Designing a minibinder against the methyltransferase UbiE

The surface our binder covers on UbiE, a ubiquinone/menaquinone biosynthesis C-methyltransferase from Pseudomonadota, includes a helix near the start of the chain, neighbouring loops, and a second helical patch. The binder is a 68-residue chain with five strands and one helix.

The target sequence is: MTKPPSLDGAYDLKTPQDSIDLYAEWANTYDTDFADDHGYVLHAHVARAYVNAGGYQPVLDMGAGTGLCGQALRDRGLDALDATDISADMLKVAETKGLYQTLFVGDIIAGLDVADGAYAGAVSSGTFTHGHVGPEALDELLRVVRSGGVICISINTEHFAAHGFEAKLAALDPMCREISKVEVPIYEGGSGDHSNDTAFVTLIRKA

The starting binder is: METLTEEIEMGDVTLIVTATEDGVRIEMPLKDADEVEIIIPFLSSKGYVDASIRIEDDRIIAEFRRRR

Computed backbone of the complex, before any changes:
């Protein structure tokens, strides 16, 4: 407990006690002044980029979780929001916040029960990451968003590198007016190597 | 198979963390559920996958499997 967790040491987590120790050390590095915010900023980056790109509503929040990105969109003046997530229980949490017009369980990989072009745009924060959603999901996001619409998603940078996202974005380019990305930190003011993990906030304008 | 359970403080939130060779289970009060959003990317970076989230009474429980 006297050393901060080492991200180099994550490779050597072999016993349950190793996992407990690493997590406990990581949790102890959080500044108590950020108890309600804990330094997590990715949803704010996504919501800001969406609005700054001229994204409008209705908006689908894909992988909405507890609703952090939806709240950030509402704070920026958008209130025609729908939420989807594979976890019904996460959506129950999001529902208590009163952020969304409709919340529905959906698996983006299996396909959403949503008409082509139903949304003016889409956002997703924290869903394109290790062990979750891969680049194939971009097809469904493009399907549900109108021509001219904006899609703004975060993609963990290691996940991006490992799972063929660059090739997928290149393949999507003919169907888009713009594809761009900006690397952002996931956690504000963190310490240790993985507390500085980053994601690409990826902007897609559907042709 | 070894199972270890510890209470771990993360800011103002008390987590109950149960670890085995196969994965980790994290529980906290439902009022603190936003913390699951913080925990998921951390554990994903450590090779934990297949997050399963459920609510039981006034608690939220996240279970992760270790990538093989």
């Amino acid at each position: 407990m006297t050393k901060p967790p080492s991200l180099d040491g994550a490779y050597d987590l072999k016993t349950p006690q190793d996992s407990i120790d690493l997590y406990a050390e990581w949790a102890n590095t959080y500044d108590t002044d950020f108890a309600d915010d804990h330094g997590y900023v990715l949803h704010a980056h996504v919501a800001r980029a969406y609005v700054n790109a001229g994204g409008y509503q209705p908006v689908l929040d894909m992988g909405a979780g507890t609703g952090l990105c939806g709240q950030a969109l509402r704070d920026r003046g958008l209130d025609a929001l729908d939420a989807t997530d594979i976890s019904a229980d996460m959506l129950k949490v999001a529902e208590t916040k009163g952020l969304y017009q409709t919340l529905f369980v959906g698996d983006i990989i299996a396909g959403l029960d949503v008409a082509d072009g139903a949304y003016a745009g889409a956002v997703s924060s924290g869903t394109f990451t290790h062990g979750h959603v891969g680049p194939e999901a971009l097809d469904e996001l493009l399907r549900v968003v109108r021509s001219g619409g904006v899609i703004c998603i975060s993609i963990n940078t290691e996940h991006f590198a490992a799972h063929g996202f660059e090739a997928k974005l290149a393949a999507l380019d003919p169907m888009c007016r713009e594809i761009s990305k900006v690397e952002v930190p996931i956690y504000e003011g963190g310490s240790g190597d993985h507390s500085n993990d980053t994601a690409f906030v990826t902007l897609i304008r559907k042709a | 198979m070894e199972t270890l359970t510890e209470e771990i403080e993360m800011g103002d939130v008390t987590l109950i963390v149960t670890a085995t060779e196969d994965g980790v289970r994290i529980e906290m009060p439902l009022k603190d559920a936003d913390e699951v959003e913080i925990i998921i990317p951390f554990l994903s970076s450590k090779g934990y996958v297949d997050a399963s989230i459920r609510i039981e009474d006034d608690r939220i429980i996240a279970e992760f499997r270790r990538r093989r």

At the outset, the binder's first three strands lie against the target helix bearing P16, I20, Y23 and W26. The binder's helix reaches from target V93 and K97, past T66, to the rings of Y30, Y40 and W26. All structures and outcomes here come from computer prediction, and none from an assay. Each round edits the best design so far, the parent sequence, and is compared with it.

Round 1. With D12E+A33L, this binder is predicted to grip the target far worse. In the parent, loop residue D12 touches target A35, and helix residue A33 rests against target V93. The variant has no reliable placement, so its contacts cannot be read. Leucine may be too bulky for the alanine's spot, but the two edits cannot be separated.

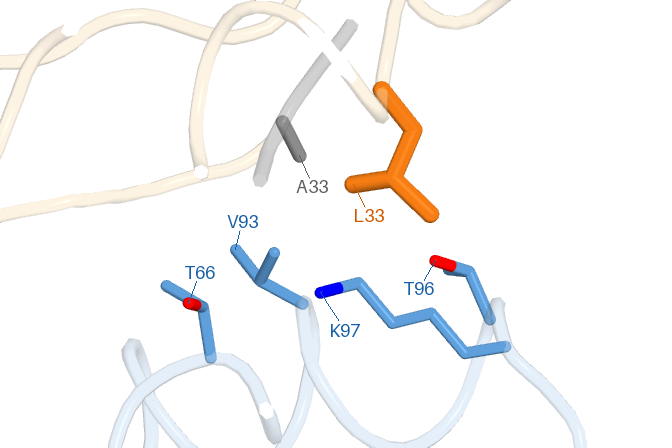
A33L beside target T66, V93, T96 and K97, with the old side chain gray, the new one orange and target residues blue. Throughout, dashed lines are the polar contacts of just the one model drawn; only those that persist from model to model count as bonds in the text.

Round 2. Against the parent sequence, the A19G+A33S variant loses on predicted affinity. Binder A19, on the second strand, sits against target P16 and I20. Glycine removes that methyl group and tends to loosen a strand, while serine brings a hydroxyl to the spot facing target V93. Either could cost nonpolar contact, though the modelled complex is too uncertain to say.

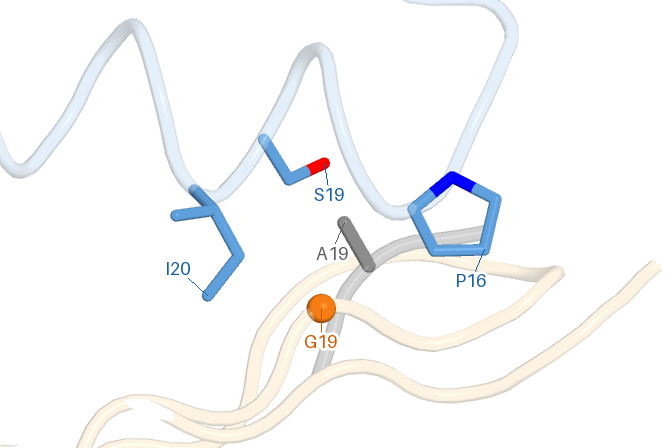
A19G with target P16, S19 and I20.

Round 3. Relative to the parent, V13H+T20M does not alter the predicted association. On the second strand, V13 has no steady partner, and histidine now reaches target H38. Position 20 only grazes target P16, as threonine or methionine. The added contact brings no evident benefit, and the parent stays.

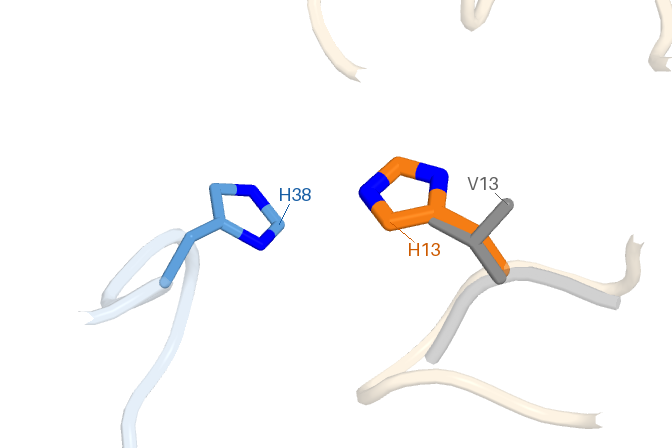
V13H next to target H38.

Round 4. M10F+E35P: predicted binding deteriorates. The parent's M10, on the first strand, lies across target W26, A27 and Y30, and its E35 hydrogen-bonds to target H38. The variant finds no dependable position. A rigid ring may fit less well than flexible methionine, or proline may disturb this part of the binder's helix.

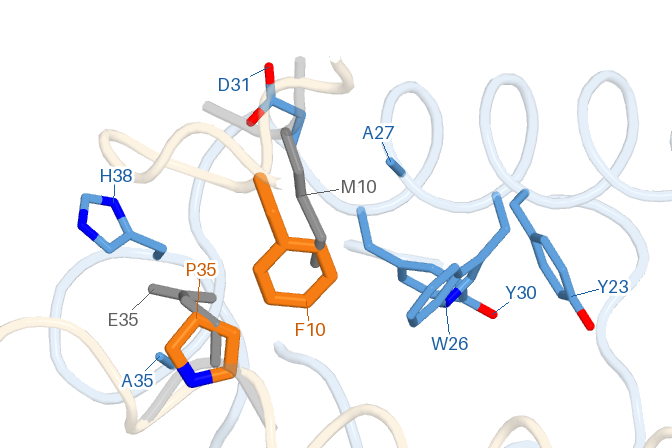
M10F+E35P among target W26, A27, Y30 and H38.

Round 5. With D34G+F42N, the modelled grip is far worse. Both edits are in the binder's helix. D34 hydrogen-bonds to target T66, touches L68 and forms a salt bridge with K97, while F42 nestles against target Y23 and W26. No trustworthy complex emerges, plausibly because a charge pair and an aromatic contact are given up together.

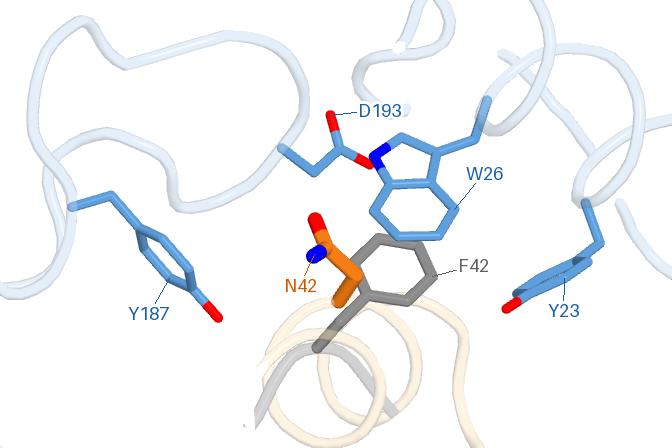
F42N with target Y23, W26, Y187 and D193.

Round 6. The E9P+D34A variant loses heavily to the parent on predicted affinity, again without a settled placement. Alanine, like glycine, cannot make the polar bonds to target T66 and K97, so suspicion falls on losing the aspartate. But although binder E9 merely brushes target A27, a proline there could damage the first strand.

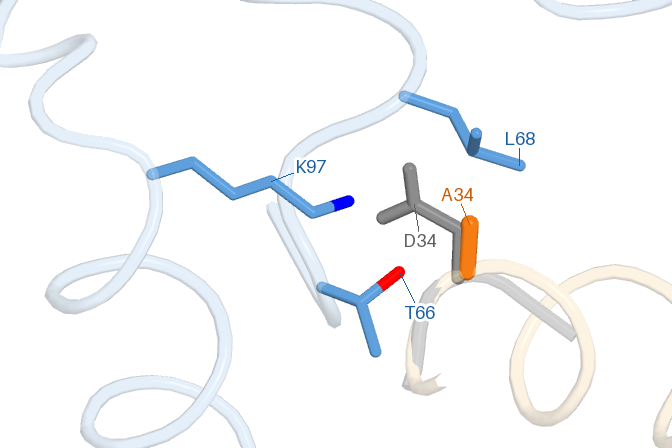
D34A facing target T66, L68 and K97.

Round 7. E37F+I39Y weakens the predicted association. In the binder's helix, E37 hydrogen-bonds to the backbone of target T66 and lies against T66 and L68, while I39 scarcely meets target Y23. Phenylalanine cannot supply that side-chain bond, and two new rings may crowd the helix. This is inference, since the variant's position is unresolved.

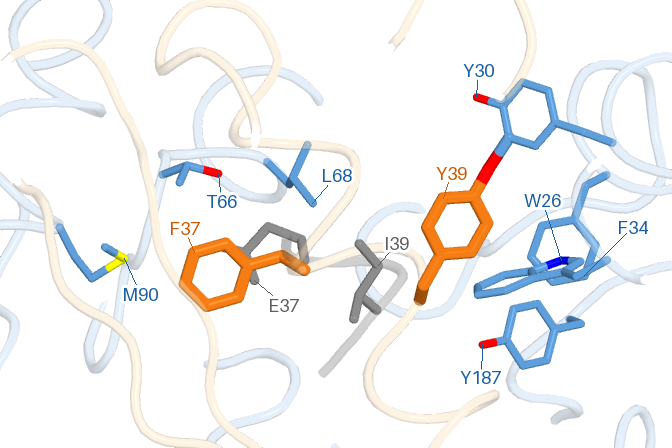
E37F+I39Y near target W26, Y30, T66 and L68.

Round 8. A33H+R66V: computed binding falls below the parent's, with no credible arrangement to inspect. Histidine adds bulk opposite target V93. Valine replaces the long fifth-strand arginine that touches target L13 and hydrogen-bonds to its backbone. Leucine, serine and histidine at 33 have now all appeared in losing designs, though never alone.

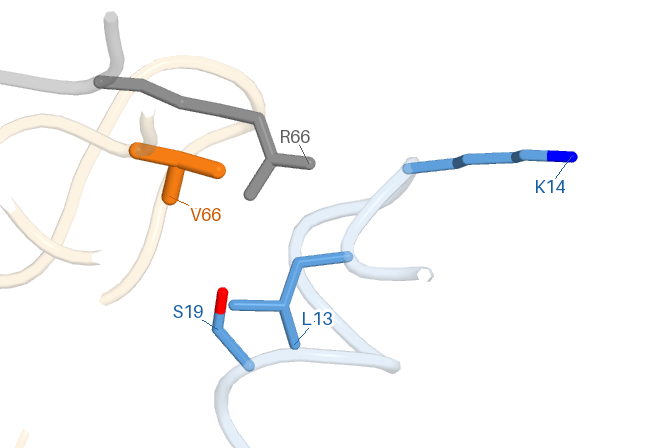
R66V beside target L13, K14 and S19.

Round 9. With E35A+E37D, the binder is expected to grip about the same. Alanine gives up the hydrogen bond to target H38 and touches target F34, as binder M10 and I38 now do too. The shorter D37 keeps the backbone bond to target T66, adds another bond to that residue and contacts G65. An acid of either length seems to serve at 37. The parent is unchanged.

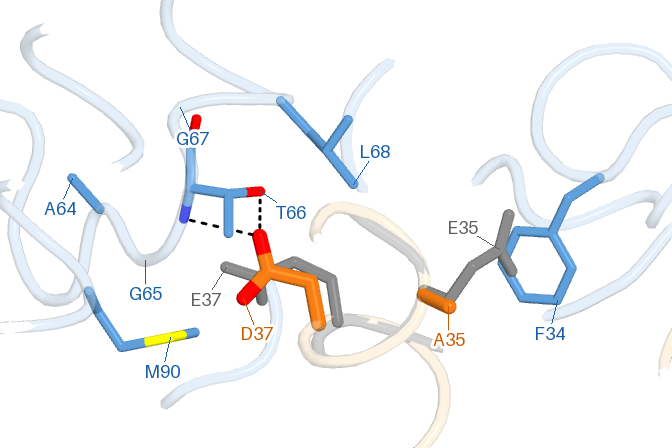
E35A+E37D with target F34, G65, T66 and L68.

Round 10. Against the parent, the M10E+E35D variant ties on predicted affinity. E10 keeps only target A27, losing W26 and Y30. D35 trades target H38 for F34, and binder F42 picks up target H194. Neither methionine's wider contact nor the bond to H38 appears essential, but we keep the parent.

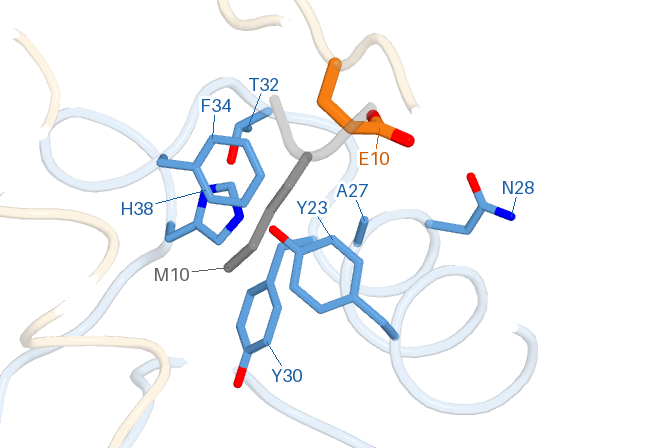
M10E with target Y23, A27, Y30 and F34.

Round 11. F42M+R66K leaves the predicted association unaltered. M42 loses target Y23 but keeps W26, and meets Y187 with a backbone hydrogen bond. K66 still bonds to the backbone of target L13 and adds that of K14, while binder R67 bonds to target H130. Each replacement retains the old chemistry, nonpolar or long and basic, which may explain the tie. Neither is carried forward.

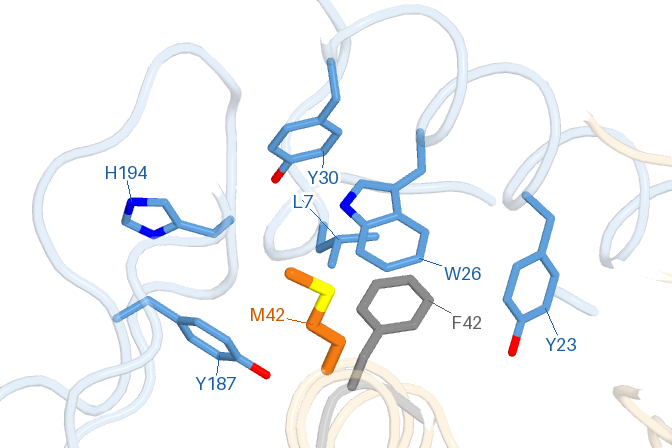
F42M among target Y23, W26, Y187 and H194.

Round 12. E35L+I38P: predicted binding improves greatly. Leucine gives up the bond to target H38 and only skims Y30. Binder I38 lies among target W26, Y30, H38 and Y40; proline keeps Y30, Y40 and the backbone hydrogen bond to Y187. Binder E37 now reaches target Y40 as well. Proline's compact ring often sits well against aromatics, and it may reshape the helix to suit them. Still, the contacts do not explain so large a gain, and neither edit is tested alone. This becomes the parent sequence.

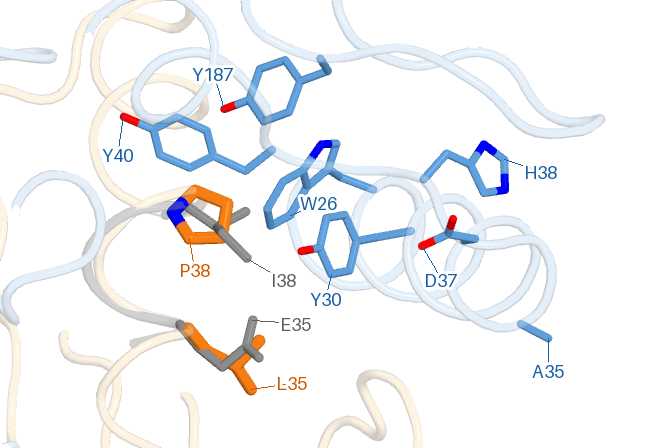
E35L+I38P with target Y30, H38, Y40 and Y187.

Round 13. With D50N+I53V, this binder is predicted to grip better. Both sit on the fourth strand. D50 has no regular partner, and neutral asparagine just reaches target H132. Valine keeps isoleucine's contact with target M90 and gains a backbone hydrogen bond to S87, while binder P41 meets target I186. A smaller side chain may let the strand approach more closely, or shedding the charge may help. Both edits are carried forward.

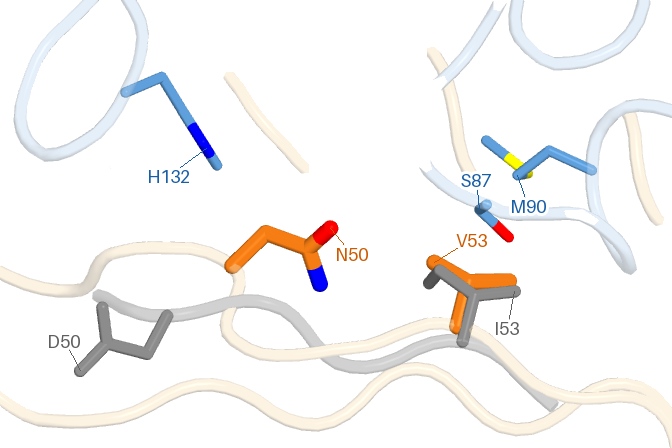
D50N+I53V near target S87, M90 and H132.

Round 14. Against the new parent, the T20L+S44Y variant loses badly on predicted affinity. L20 gives up a faint contact with target P16. In the binder's helix, S44 lightly touches target T129 and H130, whereas tyrosine presses on T129 and H132. Since methionine at 20 was tolerated earlier, crowding by the tyrosine is the likelier cause, though the contacts do not establish it.

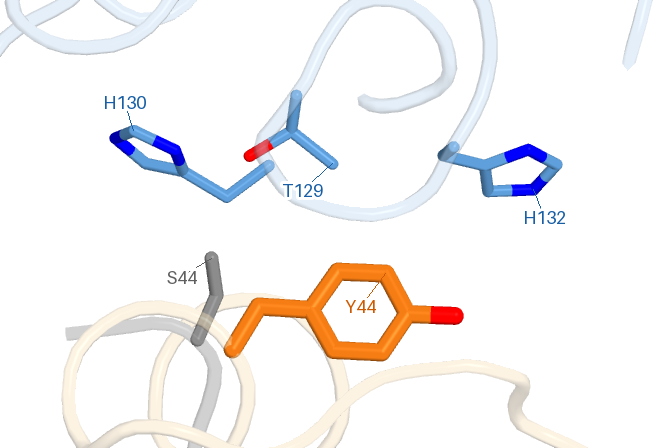
S44Y against target T129, H130 and H132.

Round 15. M10Y+F42Y weakens the modelled association. Y10 keeps target A27 and exchanges W26 for Y30. Y42 keeps W26 and the backbone bond to Y187, but exchanges Y23 for H194. Binder V24 gains target Y23 as binder L15 loses it, and binder E37 loses target Y40. Losing Y23 at 42 was tolerated with methionine, so the trouble may be the added hydroxyl or, as with phenylalanine earlier, a ring at 10.

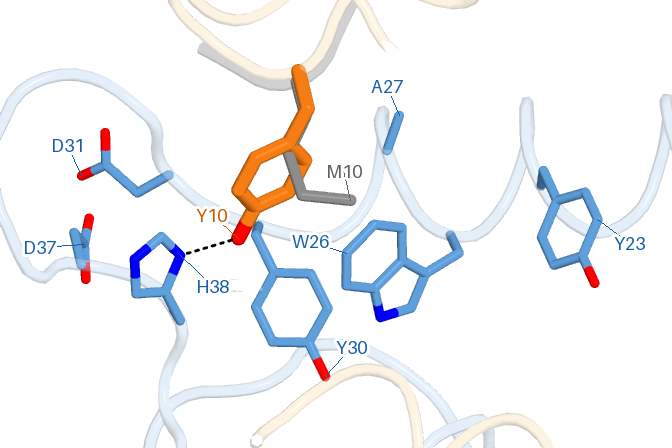
M10Y with target Y23, W26, A27 and Y30.

Round 16. L4K+L15M: predicted binding improves over the parent. On the first strand, K4 keeps leucine's contact with target P16 but leaves Q17, which now hydrogen-bonds to binder E6. On the second strand, M15 lies against target Y23 as leucine did. Lysine may suit an exposed edge, and flexible methionine may settle better against the ring, but the credit belongs to the pair. Both edits are kept.

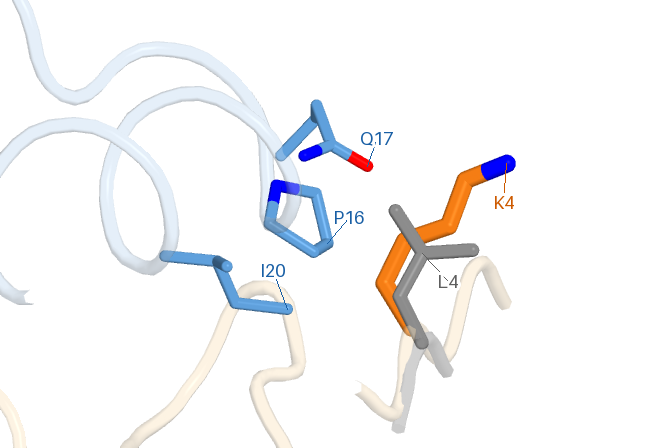
L4K beside target P16, Q17 and I20.

That design is the best overall. It carries L4K+L15M+E35L+I38P+D50N+I53V, and its predicted binding is far better than the start's, with a confidently modelled interface.

The final sequence is: METKTEEIEMGDVTMIVTATEDGVRIEMPLKDADLVEPIIPFLSSKGYVNASVRIEDDRIIAEFRRRR

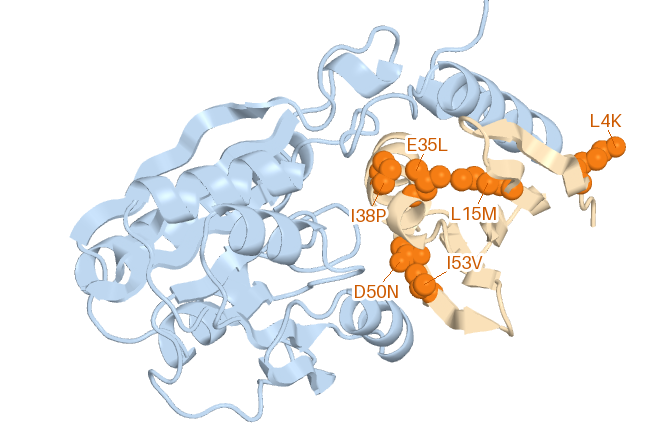
The whole final complex, with the target pale blue, the binder pale orange and side chains that differ from the start as orange spheres.

So what does this target want? Remembering that every round changes two residues, the predictions favor nonpolar cover for its P16, I20, Y23 and W26, supplied by binder I8, M15, V17, A19, I26 and I39, with phenylalanine or methionine at 42. They favor binder P38 among the target's W26, Y30 and Y40, together with L35, and backbone bonds from positions 38 and 42 to target Y187. Target T66 and K97 appear to want polar partners: aspartate at binder 34 and either acid at 37. Elsewhere on the binder, they favor alanine at 33, valine at 53 against target M90 paired with N50, lysine at 4 paired with M15, and a long basic residue at 66 for the target's L13 backbone.

The predictions argue against rings at binder 10, 37 and 44, asparagine or tyrosine at 42, larger or polar residues at 33, and stripping the acid from 34. Glycine at 19 and proline at 9 or 35 also appear only in losing designs, whereas proline at 38 belongs to the largest predicted gain.